Target, a DUF3800 domain-containing protein: MRVSIDDAGLGHVLGGGFIGLADEDVAGHTYLGEIPVECFKEDTFGKKLYLDRAWEIVSMGVKALGVSKSDVIYCCSGYVLDRARDELTKLGFNVKVESHAERQAHFLVEGALMDYLQGIGAPVAQLLPEGSNRARARNFRTLLKWAYADPNRMKYVNTGWNYFQRSRRA
Starting design, a 79-residue minibinder and the first reference: DDEDEITEEDIRSVYSYFFRRATKLLAKYIRSEERAASSGDRRPFSSRENDETFLRQLRWALNRFLEFYLYVVKEEAKR

Modelled complex:
């Protein structure tokens, strides 16, 4: 089996994170979990509880997919997966770390993030694929404008991370 | 001209992204069908489940592309 692991949402202004595992060769053989937005608020982000939650999701996904130590795991280099990569390596799994790979797990977690954003009413149709700093900055501004248009939307905002990015935009 | 305006390069990046995604979905679907057909054991994935997963994911990708296209057309009409 060839399995990919990726994360999404941690650079976005809205929502929590998503962790996904996908079989590269078998459709529907996937596992998806969410890191709730509460892990990215001003009072929780510094505690790095998202590392533990990400490892929990990955651990459950490895079991659910039946990943063996002879299987190849393509894991994203994203920092939220630092604990998970370390734990998988210690357990003897065959982990290959990748940056910017567009594996099946990449599309799984991006889809989950977009479905989440659409579900809360965010302007998903206006968003670009996040392949460049320009695209990420434009998406950030789009989502932030939407969030500030209604005080009830502030509950979705990742104030622990995006507060510093927002304060630099002047 | 504001920094939020959709450029030709942005449109091209959206096309390229959804093409790459659709290509990888199709390749995965073909591999999954070939694995199921060559195996006497279809335990994890039936042909129906594989078809349903592929169609859902393809429909999702196509809808995202169409919604972006309609947004661009709508913005052009405001000029």
């Amino acid at each position: 089996m060839r399995v990919s692991i990726d994360d999404a949402g941690l650079g976005h202004v809205l929502g929590g994170g998503f962790i996904g595992l996908a079989d590269e060769d078998v459709a529907g053989h996937t596992y998806l979990g969410e890191i709730p937005v509460e892990c990215f608020k001003e009072d929780t982000f510094g505690k790095k509880l998202y590392l533990d939650r990400a490892w929990e999701i990955v651990s459950m996904g490895v079991k659910a997919l039946g990943v063996s130590k002879s299987d190849v795991i393509y894991c994203c280099s994203g920092y939220v997966l630092d604990r998970a990569r370390d734990e998988l390596t210690k357990l003897g799994f065959n982990v290959k770390v990748e940056s910017h790979a567009e594996r099946q797990a990449h599309f799984l977690v991006e889809g989950a993030l977009m479905d989440y954003l659409q579900g809360i009413g965010a302007p998903v149709a206006q968003l670009l694929p996040e392949g460049s700093n320009r695209a990420r900055a434009r998406n950030f501004r789009t989502l932030l404008k939407w969030a500030y248009a209604d005080p009830n939307r502030m509950k979705y905002v990742n104030t622990g991370w995006n507060y510093f990015q927002r304060s630099r935009r002047a | 001209d504001d920094e939020d305006e959709i450029t030709e390069e942005d449109i091209r990046s959206v096309y390229s992204y959804f093409f790459r995604r659709a290509t990888k979905l199709l390749a995965k679907y073909i591999r999954s069908e070939e694995r199921a057909a060559s195996s006497g054991d279809r335990r994890p994935f039936s042909s129906r489940e594989n078809d349903e997963t592929f169609l859902r994911q393809l429909r999702w990708a196509l809808n995202r592309f169409l919604e972006f296209y309609l947004y661009v057309v709508k913005e052009e009409a405001k000029r």

DUF3800 is a family named as a domain of unknown function. Structures and binding changes alike come from a computational model that scores predicted interfaces; nothing here is measured. Each candidate carries two swaps on the reference, the best design so far, so an outcome belongs to the pair unless other candidates help separate them.

The binder meets the target with an N-terminal loop and two helices. In the loop, the binder's E3 and D4 form salt bridges with the target's R141, D4 also reaches K145, the backbones of D4 and E5 hydrogen-bond to R138 and R134, and I6 packs against R138. At the start of helix 1, D10 pairs with R134 and rests on L128.

Further along helix 1, V14 and Y17 meet the target's P129, with Y17 also on F107 and E110. R20 forms a salt bridge with E102, and R21 and K24 reach F107. K28, R31 and S32 then meet the loop from E24 to A27, where R31 pairs with D25 but also sits near the like-charged R2. The binder's F45, in the loop between its helices, lies against G28 and H29.

Helix 2 runs back across the site. T53 touches A27 and G28, W60 sits by G111, M114 and D115, R64 meets V124, F68 covers L128, and Y71 lies on Q126. The target thus offers greasy patches at F107 and around L128 and P129, acidic residues at E102, E110 and D115, a cluster of arginines facing the binder's loop, and a stretch of small residues at A27 and G28.

## Candidate 1: R21V and R31K

Both swaps are on helix 1. R21 packs on the target's F107, hydrogen-bonds to its backbone and forms a salt bridge with E110. R31 pairs with D25 and hydrogen-bonds to the backbone of E24. The pair is predicted to bind worse, and the reference stays. V21 keeps only the packing on F107, while K31 keeps its positive charge and the salt bridge with D25. The loss of charge at 21 may contribute, but the contacts don't settle which swap matters.

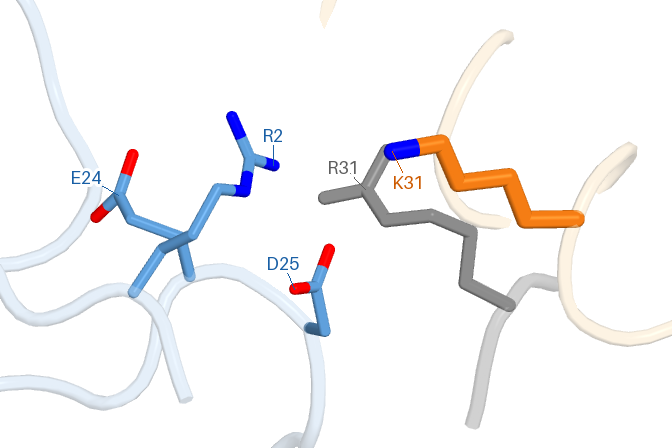
R31K, with the old side chain gray, the new one orange, and the target's R2, E24 and D25 blue. Each close-up shows one of several predicted models, with close polar atoms joined by dashes; some don't hold up in repeat predictions, and the text doesn't count them.

## Candidate 2: E67Q and F68Y

These neighbors sit on helix 2. E67 only grazes the target's A125, whereas F68 packs on L128. Predicted binding is greatly reduced, so the reference stays. Q67 still just grazes A125, and Y68 still lies on L128. A likely reason is that tyrosine brings a polar hydroxyl to a greasy contact, though the pair also costs Y17 its packing on F107.

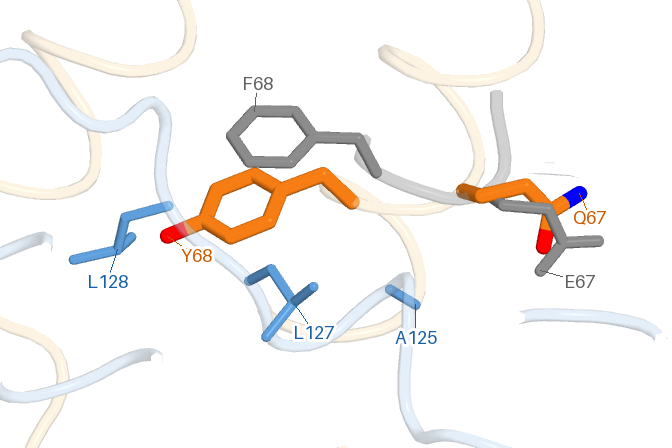
E67Q and F68Y beside the target's A125, L127 and L128.

## Candidate 3: K28A and F54A

K28, on helix 1, spreads over the target's E24 to A27 and Q104, and hydrogen-bonds to the backbone of D23. F54, on helix 2, has no lasting contact with the target. Together the swaps are predicted to boost binding, and this candidate becomes the reference. A28 keeps a small contact with D25 and A27, A54 now touches A27, and the binder's N50 gains packing on G28 and H29. Smaller side chains may suit this loop of small residues better, even though K28's wider contacts are gone. The two swaps are not separated.

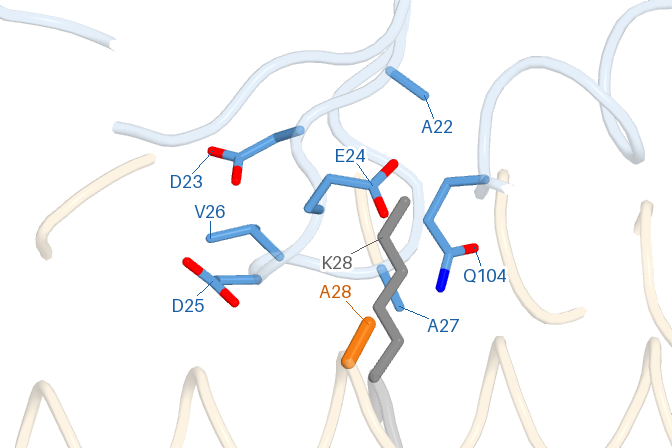
K28A near the target's A22 to A27 and Q104.

## Candidate 4: Y17W and R20E

In the reference, Y17 packs on the target's F107 and P129, and R20 forms a salt bridge with E102. Both lie on helix 1. The double swap is predicted to be harmful and is not carried forward. W17 stays on P129 and gains a hydrogen bond to E110, but leaves F107. E20 faces E102 with the same negative charge. That repulsion, in place of an attraction, is the likeliest cause, with the tryptophan's share unknown.

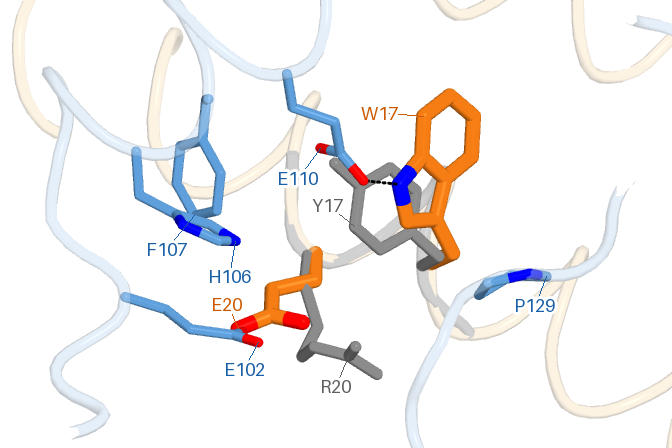
Y17W and R20E with the target's E102, H106, F107, E110 and P129.

## Candidate 5: K24F and R64S

K24, on helix 1, packs on the target's Q104 and F107; its side chain hydrogen-bonds to the backbone of E102, and its own backbone bonds to Q104. R64, on helix 2, packs on M114 and V124. With both swapped, predicted binding is reduced, and the reference stays. F24 packs on E102, R103 and F107 and keeps the backbone bond to Q104, but S64 touches nothing consistently. The short serine probably cannot replace the arginine's reach, although the greasy, uncharged F24 may also cost something.

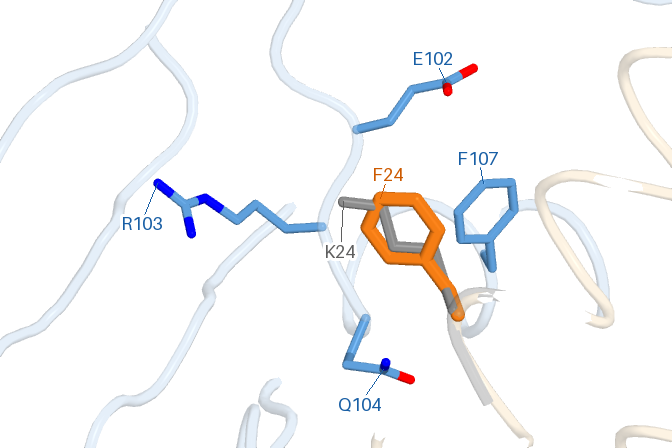
K24F among the target's E102, R103, Q104 and F107.

## Candidate 6: A28W and R64M

A28 makes a small contact with the target's D25 and A27, and R64 packs on M114 and V124. This candidate is predicted to bind worse than the reference, which remains in place. W28 touches far more of the target, from E24 to G28 as well as T30 and Q104, and hydrogen-bonds to the backbone of D23. Yet Y17 loses F107, R31 loses its packing on D25, N50 loses H29, and M64 has no lasting contact. The tryptophan's bulk may disturb its neighbors, so that more contact at one position does not mean a better interface.

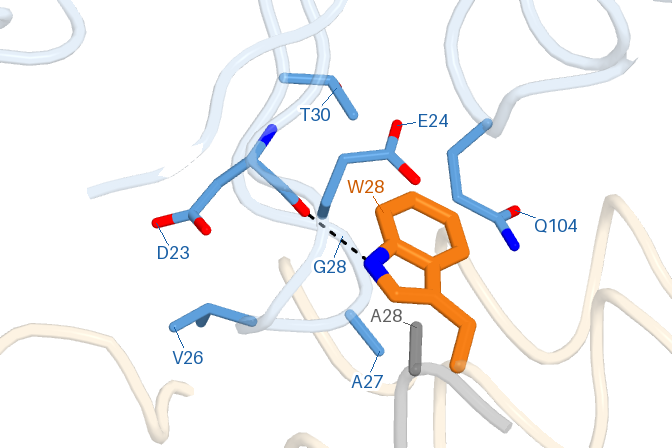
A28W with the target's D23, E24, V26, A27, G28, T30 and Q104.

## Candidate 7: E3M and A28S

E3, in the N-terminal loop, forms a salt bridge with the target's R141, and its backbone hydrogen-bonds to R134. A28 rests on D25 and A27. The swaps are predicted to diminish binding and are dropped. M3 still packs on R141 but has no charge to pair with it, and its backbone bond is also missing. S28 keeps A27 and loses D25. The lost charge pairing at 3 is a plausible reason, but the serine cannot be cleared.

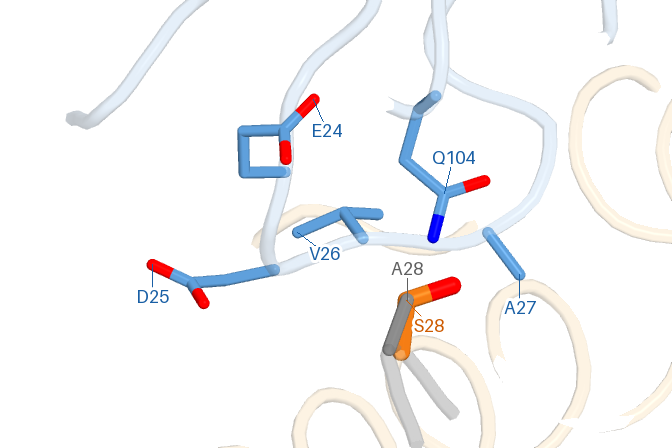
A28S beside the target's E24, D25, V26, A27 and Q104.

## Candidate 8: R21L and K24E

R21 packs on the target's F107 and hydrogen-bonds to its backbone. K24 packs on Q104 and F107, with a side-chain bond to the backbone of E102 and a backbone bond to Q104. Predicted binding is essentially unchanged, and the reference stays. L21 still covers F107, and E24 keeps both its touch on F107 and the backbone bond to Q104. This surviving contact may be why even a reversed charge at 24 is tolerated.

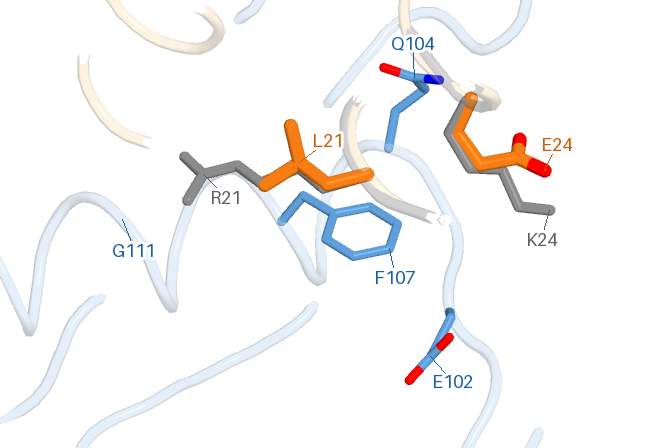
R21L and K24E near the target's E102, Q104, F107 and G111.

## Candidate 9: Y17F and S32P

Y17 packs on the target's F107 and P129. S32, further along helix 1, shares a backbone-to-backbone hydrogen bond with D25 and packs on V26. The pair is predicted to bind far worse, so neither swap is kept. F17 holds both of its partners, but P32 has no lasting contact, and R31 beside it loses its bond to the backbone of E24 and its packing on D25. Proline lacks the backbone hydrogen that a helix normally uses, so it is the likelier culprit; the lost hydroxyl at 17 may add to the damage.

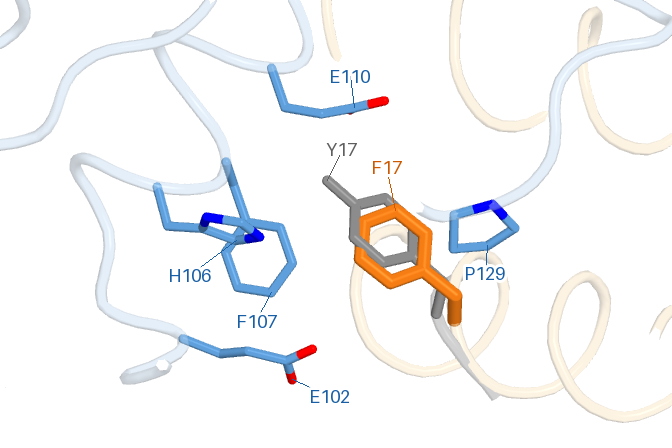
Y17F with the target's E102, H106, F107, E110 and P129.

## Candidate 10: R31N and N50M

R31 forms a salt bridge with the target's D25 and hydrogen-bonds to the backbone of E24. N50, on helix 2, packs on G28 and H29. Swapping both is predicted to be harmful, and the reference holds. N31 still hydrogen-bonds to D25 but brings no charge, while M50 touches the same two residues as before. The missing positive charge beside D25 is the likelier reason, though a greasy side chain at 50 is not ruled out.

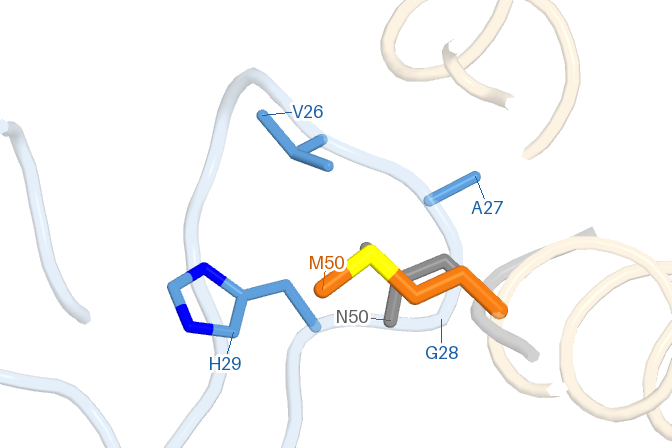
N50M near the target's V26, A27, G28 and H29.

## Candidate 11: E5A and W60Q

E5 sits in the N-terminal loop, where its backbone hydrogen-bonds to the target's R134. W60, on helix 2, packs on D115. This candidate is predicted to bind better and becomes the new reference. A5 keeps the backbone bond, which does not rely on the side chain. Q60 packs on G111 and D115 and hydrogen-bonds both to D115 and to the backbone of G111. A polar side chain probably suits this acidic spot better than a large aromatic one, but E5A may share the credit.

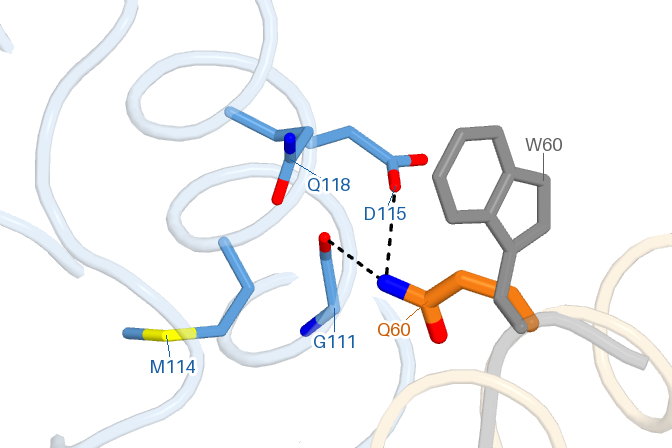
W60Q with the target's G111, M114, D115 and Q118.

## Candidate 12: R21A and E67L

In the current reference, R21 only packs on the target's F107, its bond to the backbone there having gone. E67 grazes A125. The two swaps are predicted to be harmless, with no gain to carry forward. A21 still touches F107, and L67 now packs on A125. Little is lost at 21, and the added greasy contact at 67 brings no visible benefit.

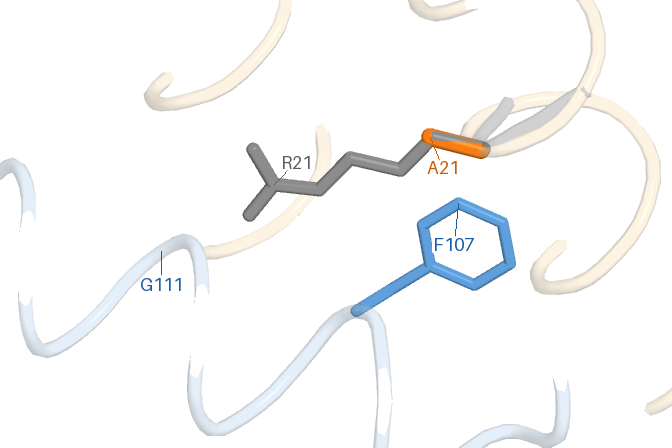
R21A beside the target's F107 and G111.

## Candidate 13: K24S and S32T

K24 packs on the target's Q104 and F107, and its backbone bonds to Q104. S32 now only grazes D25 and V26. Predicted binding stays about the same, and so does the reference. S24 keeps the backbone bond and adds a side-chain hydrogen bond to Q104. T32 bonds to D25 and A27 and packs on V26, while I6 loses R138 at the far end of the site. Why the extra bonds don't help is not clear from the contacts.

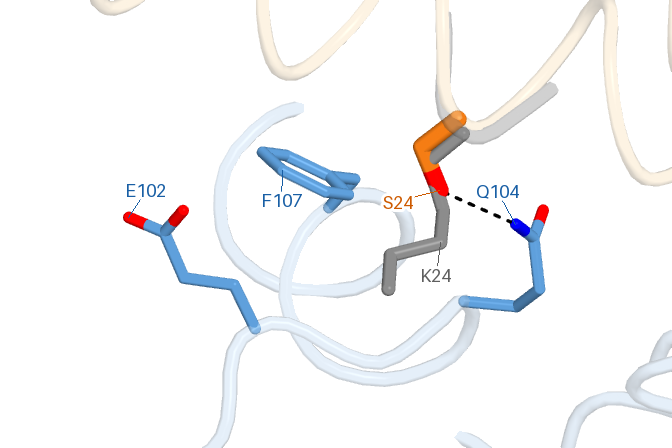
K24S among the target's E102, Q104 and F107.

## Candidate 14: K24S and T53N

K24S appears again, replacing the lysine's packing on the target's Q104 and F107. Its partner is on helix 2, where T53 packs on G28. The model sees no real change in binding, and the reference stays. S24 again bonds to Q104 and touches F107. N53 stays on G28 and adds a hydrogen bond to its backbone. Both are small polar replacements that keep the main contacts, which probably explains the tolerance.

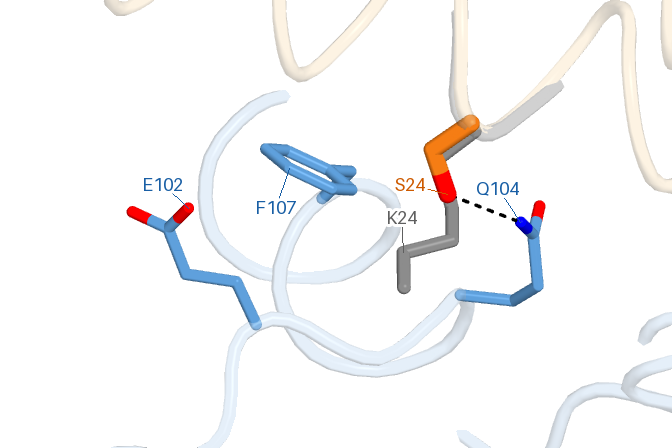
K24S, here paired with T53N, facing the target's E102, Q104 and F107.

## Candidate 15: D10Y and F68V

D10, at the start of helix 1, forms a salt bridge with the target's R134 and packs on L128. F68, on helix 2, packs on the same leucine. Predicted binding drops sharply, and both swaps are left behind. Y10 packs on Q126 and L128 and hydrogen-bonds to the backbone of A125, but it cannot pair with R134. V68 is too small to keep L128 and only grazes A125. D4 also loses its salt bridge with R141. Lost charge and lost greasy surface both fit the result, in unknown proportions.

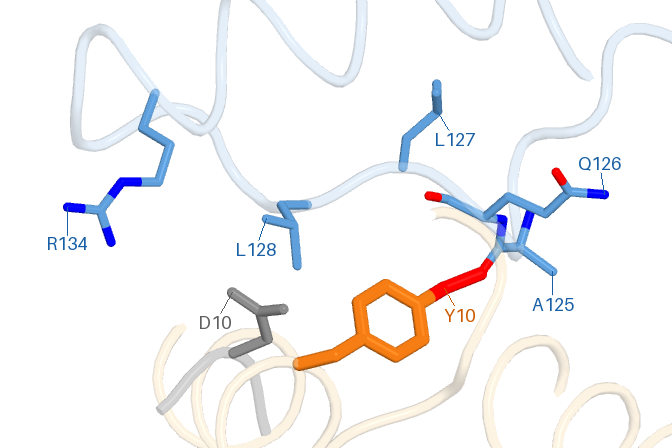
D10Y near the target's A125, Q126, L127, L128 and R134.

## Candidate 16: D1N and K24S

D1, at the tip of the binder's loop, has no lasting contact with the target. K24 has its usual packing on Q104 and F107 and its backbone bond to Q104. The pair is predicted to be harmless, and the reference does not move. N1 touches nothing either, and S24 once more bonds to Q104 while resting on F107. A swap away from the interface and a tolerated one within it plausibly add up to no change.

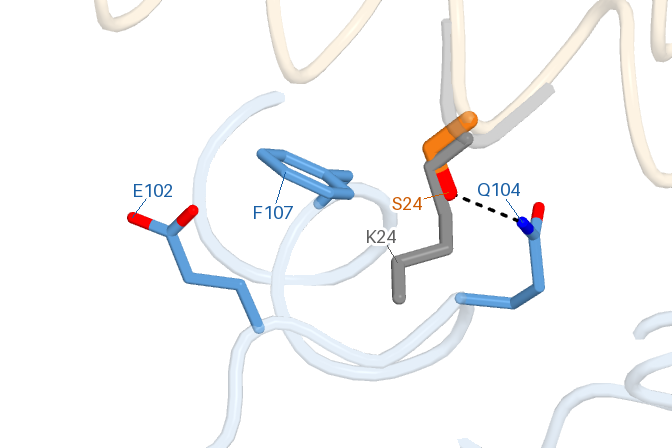
K24S, here paired with D1N, with the target's E102, Q104 and F107.

## Candidate 17: Y29F and Q57I

Both residues sit at the edge of the interface. Y29, on helix 1, grazes the target's A27; Q57, on helix 2, grazes G28, T30 and L108. The candidate is predicted to bind worse, leaving the reference as it is. F29 packs on A27 more firmly, while I57 only skims L108. These contacts don't explain the size of the loss, and the two swaps are not separated.

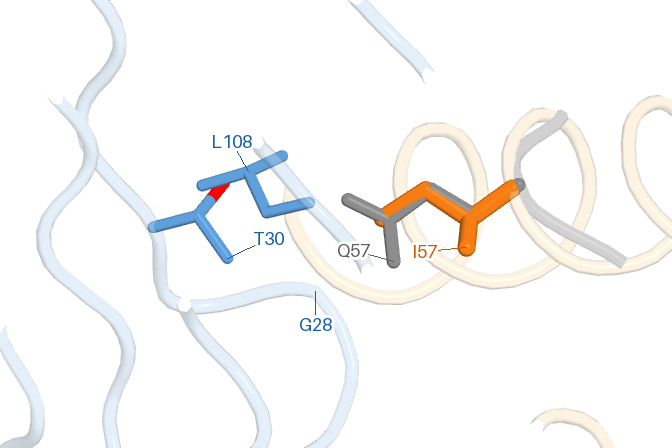
Q57I near the target's G28, T30 and L108.

## Candidate 18: R31K and E67I

R31 pairs with the target's D25 and hydrogen-bonds to the backbone of E24, with R2 close by. E67 grazes A125. Predicted binding is unchanged, so the reference stands. K31 keeps the salt bridge and packs on D25, but gives up the bond to E24. I67 packs on V124 and A125. Keeping the positive charge probably matters more here than keeping the arginine itself.

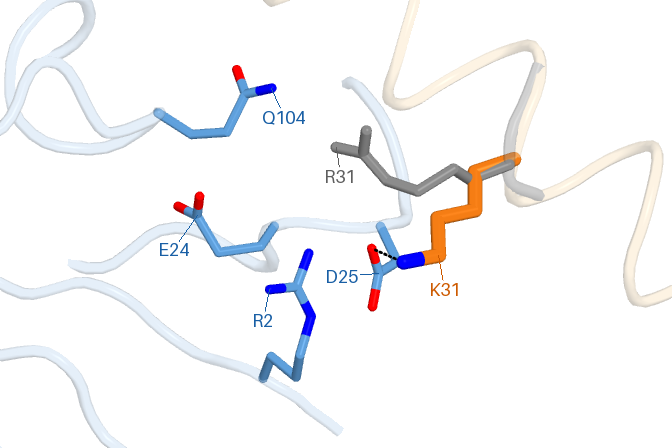
R31K with the target's R2, E24, D25 and Q104.

## The final design

The overall best is the reference set by candidate 11. It carries K28A, F54A, E5A and W60Q, and is predicted to bind far better than the starting design, with a confidently modelled interface.

Final design: DDEDAITEEDIRSVYSYFFRRATKLLAAYIRSEERAASSGDRRPFSSRENDETALRQLRQALNRFLEFYLYVVKEEAKR

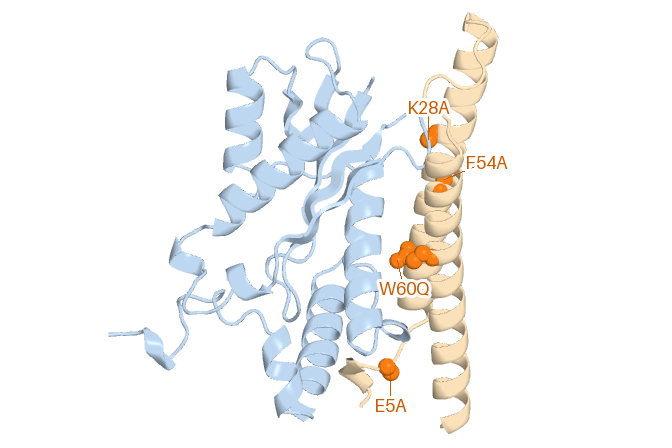
The whole final complex, target pale blue and binder pale orange, with the side chains that differ from the start as orange spheres.

## What this target wants from a binder

The predictions favor acidic side chains opposite the target's arginines: E3 and D4 near R141, and D10 near R134. Candidates that remove the charge at 3 or 10 do worse, though always with a second swap. At position 5 the backbone makes the contact, and alanine serves.

On helix 1, the predictions favor a positive charge at 20, facing E102, and at 31, facing D25. Lysine at 31 looks acceptable in one pairing, while asparagine appears in a losing one. Y17 is best left alone, since both of its replacements come in losing pairs. Positions 21 and 24 are forgiving: alanine or leucine at 21, and serine or even glutamate at 24, cost nothing in the pairs tried, while valine at 21 and phenylalanine at 24 appear only in losing ones.

Near A27 and G28, small side chains are favored. Alanine at 28 and 54 arrives with a gain, and both tryptophan and serine at 28 come with losses. Proline at 32 is one to avoid, while threonine there is harmless.

On helix 2, F68 should stay large and purely greasy against L128, as both tyrosine and valine accompany steep losses. Glutamine at 60 suits the polar spot by G111 and D115. R64 seems worth keeping, since serine and methionine both lose its contact, though never in isolation. Position 67 gains nothing from extra grease.

The broader lesson is to match charge and size to each patch rather than to collect contacts: the tryptophan at 28 touches the most and still sits in a weaker predicted binder.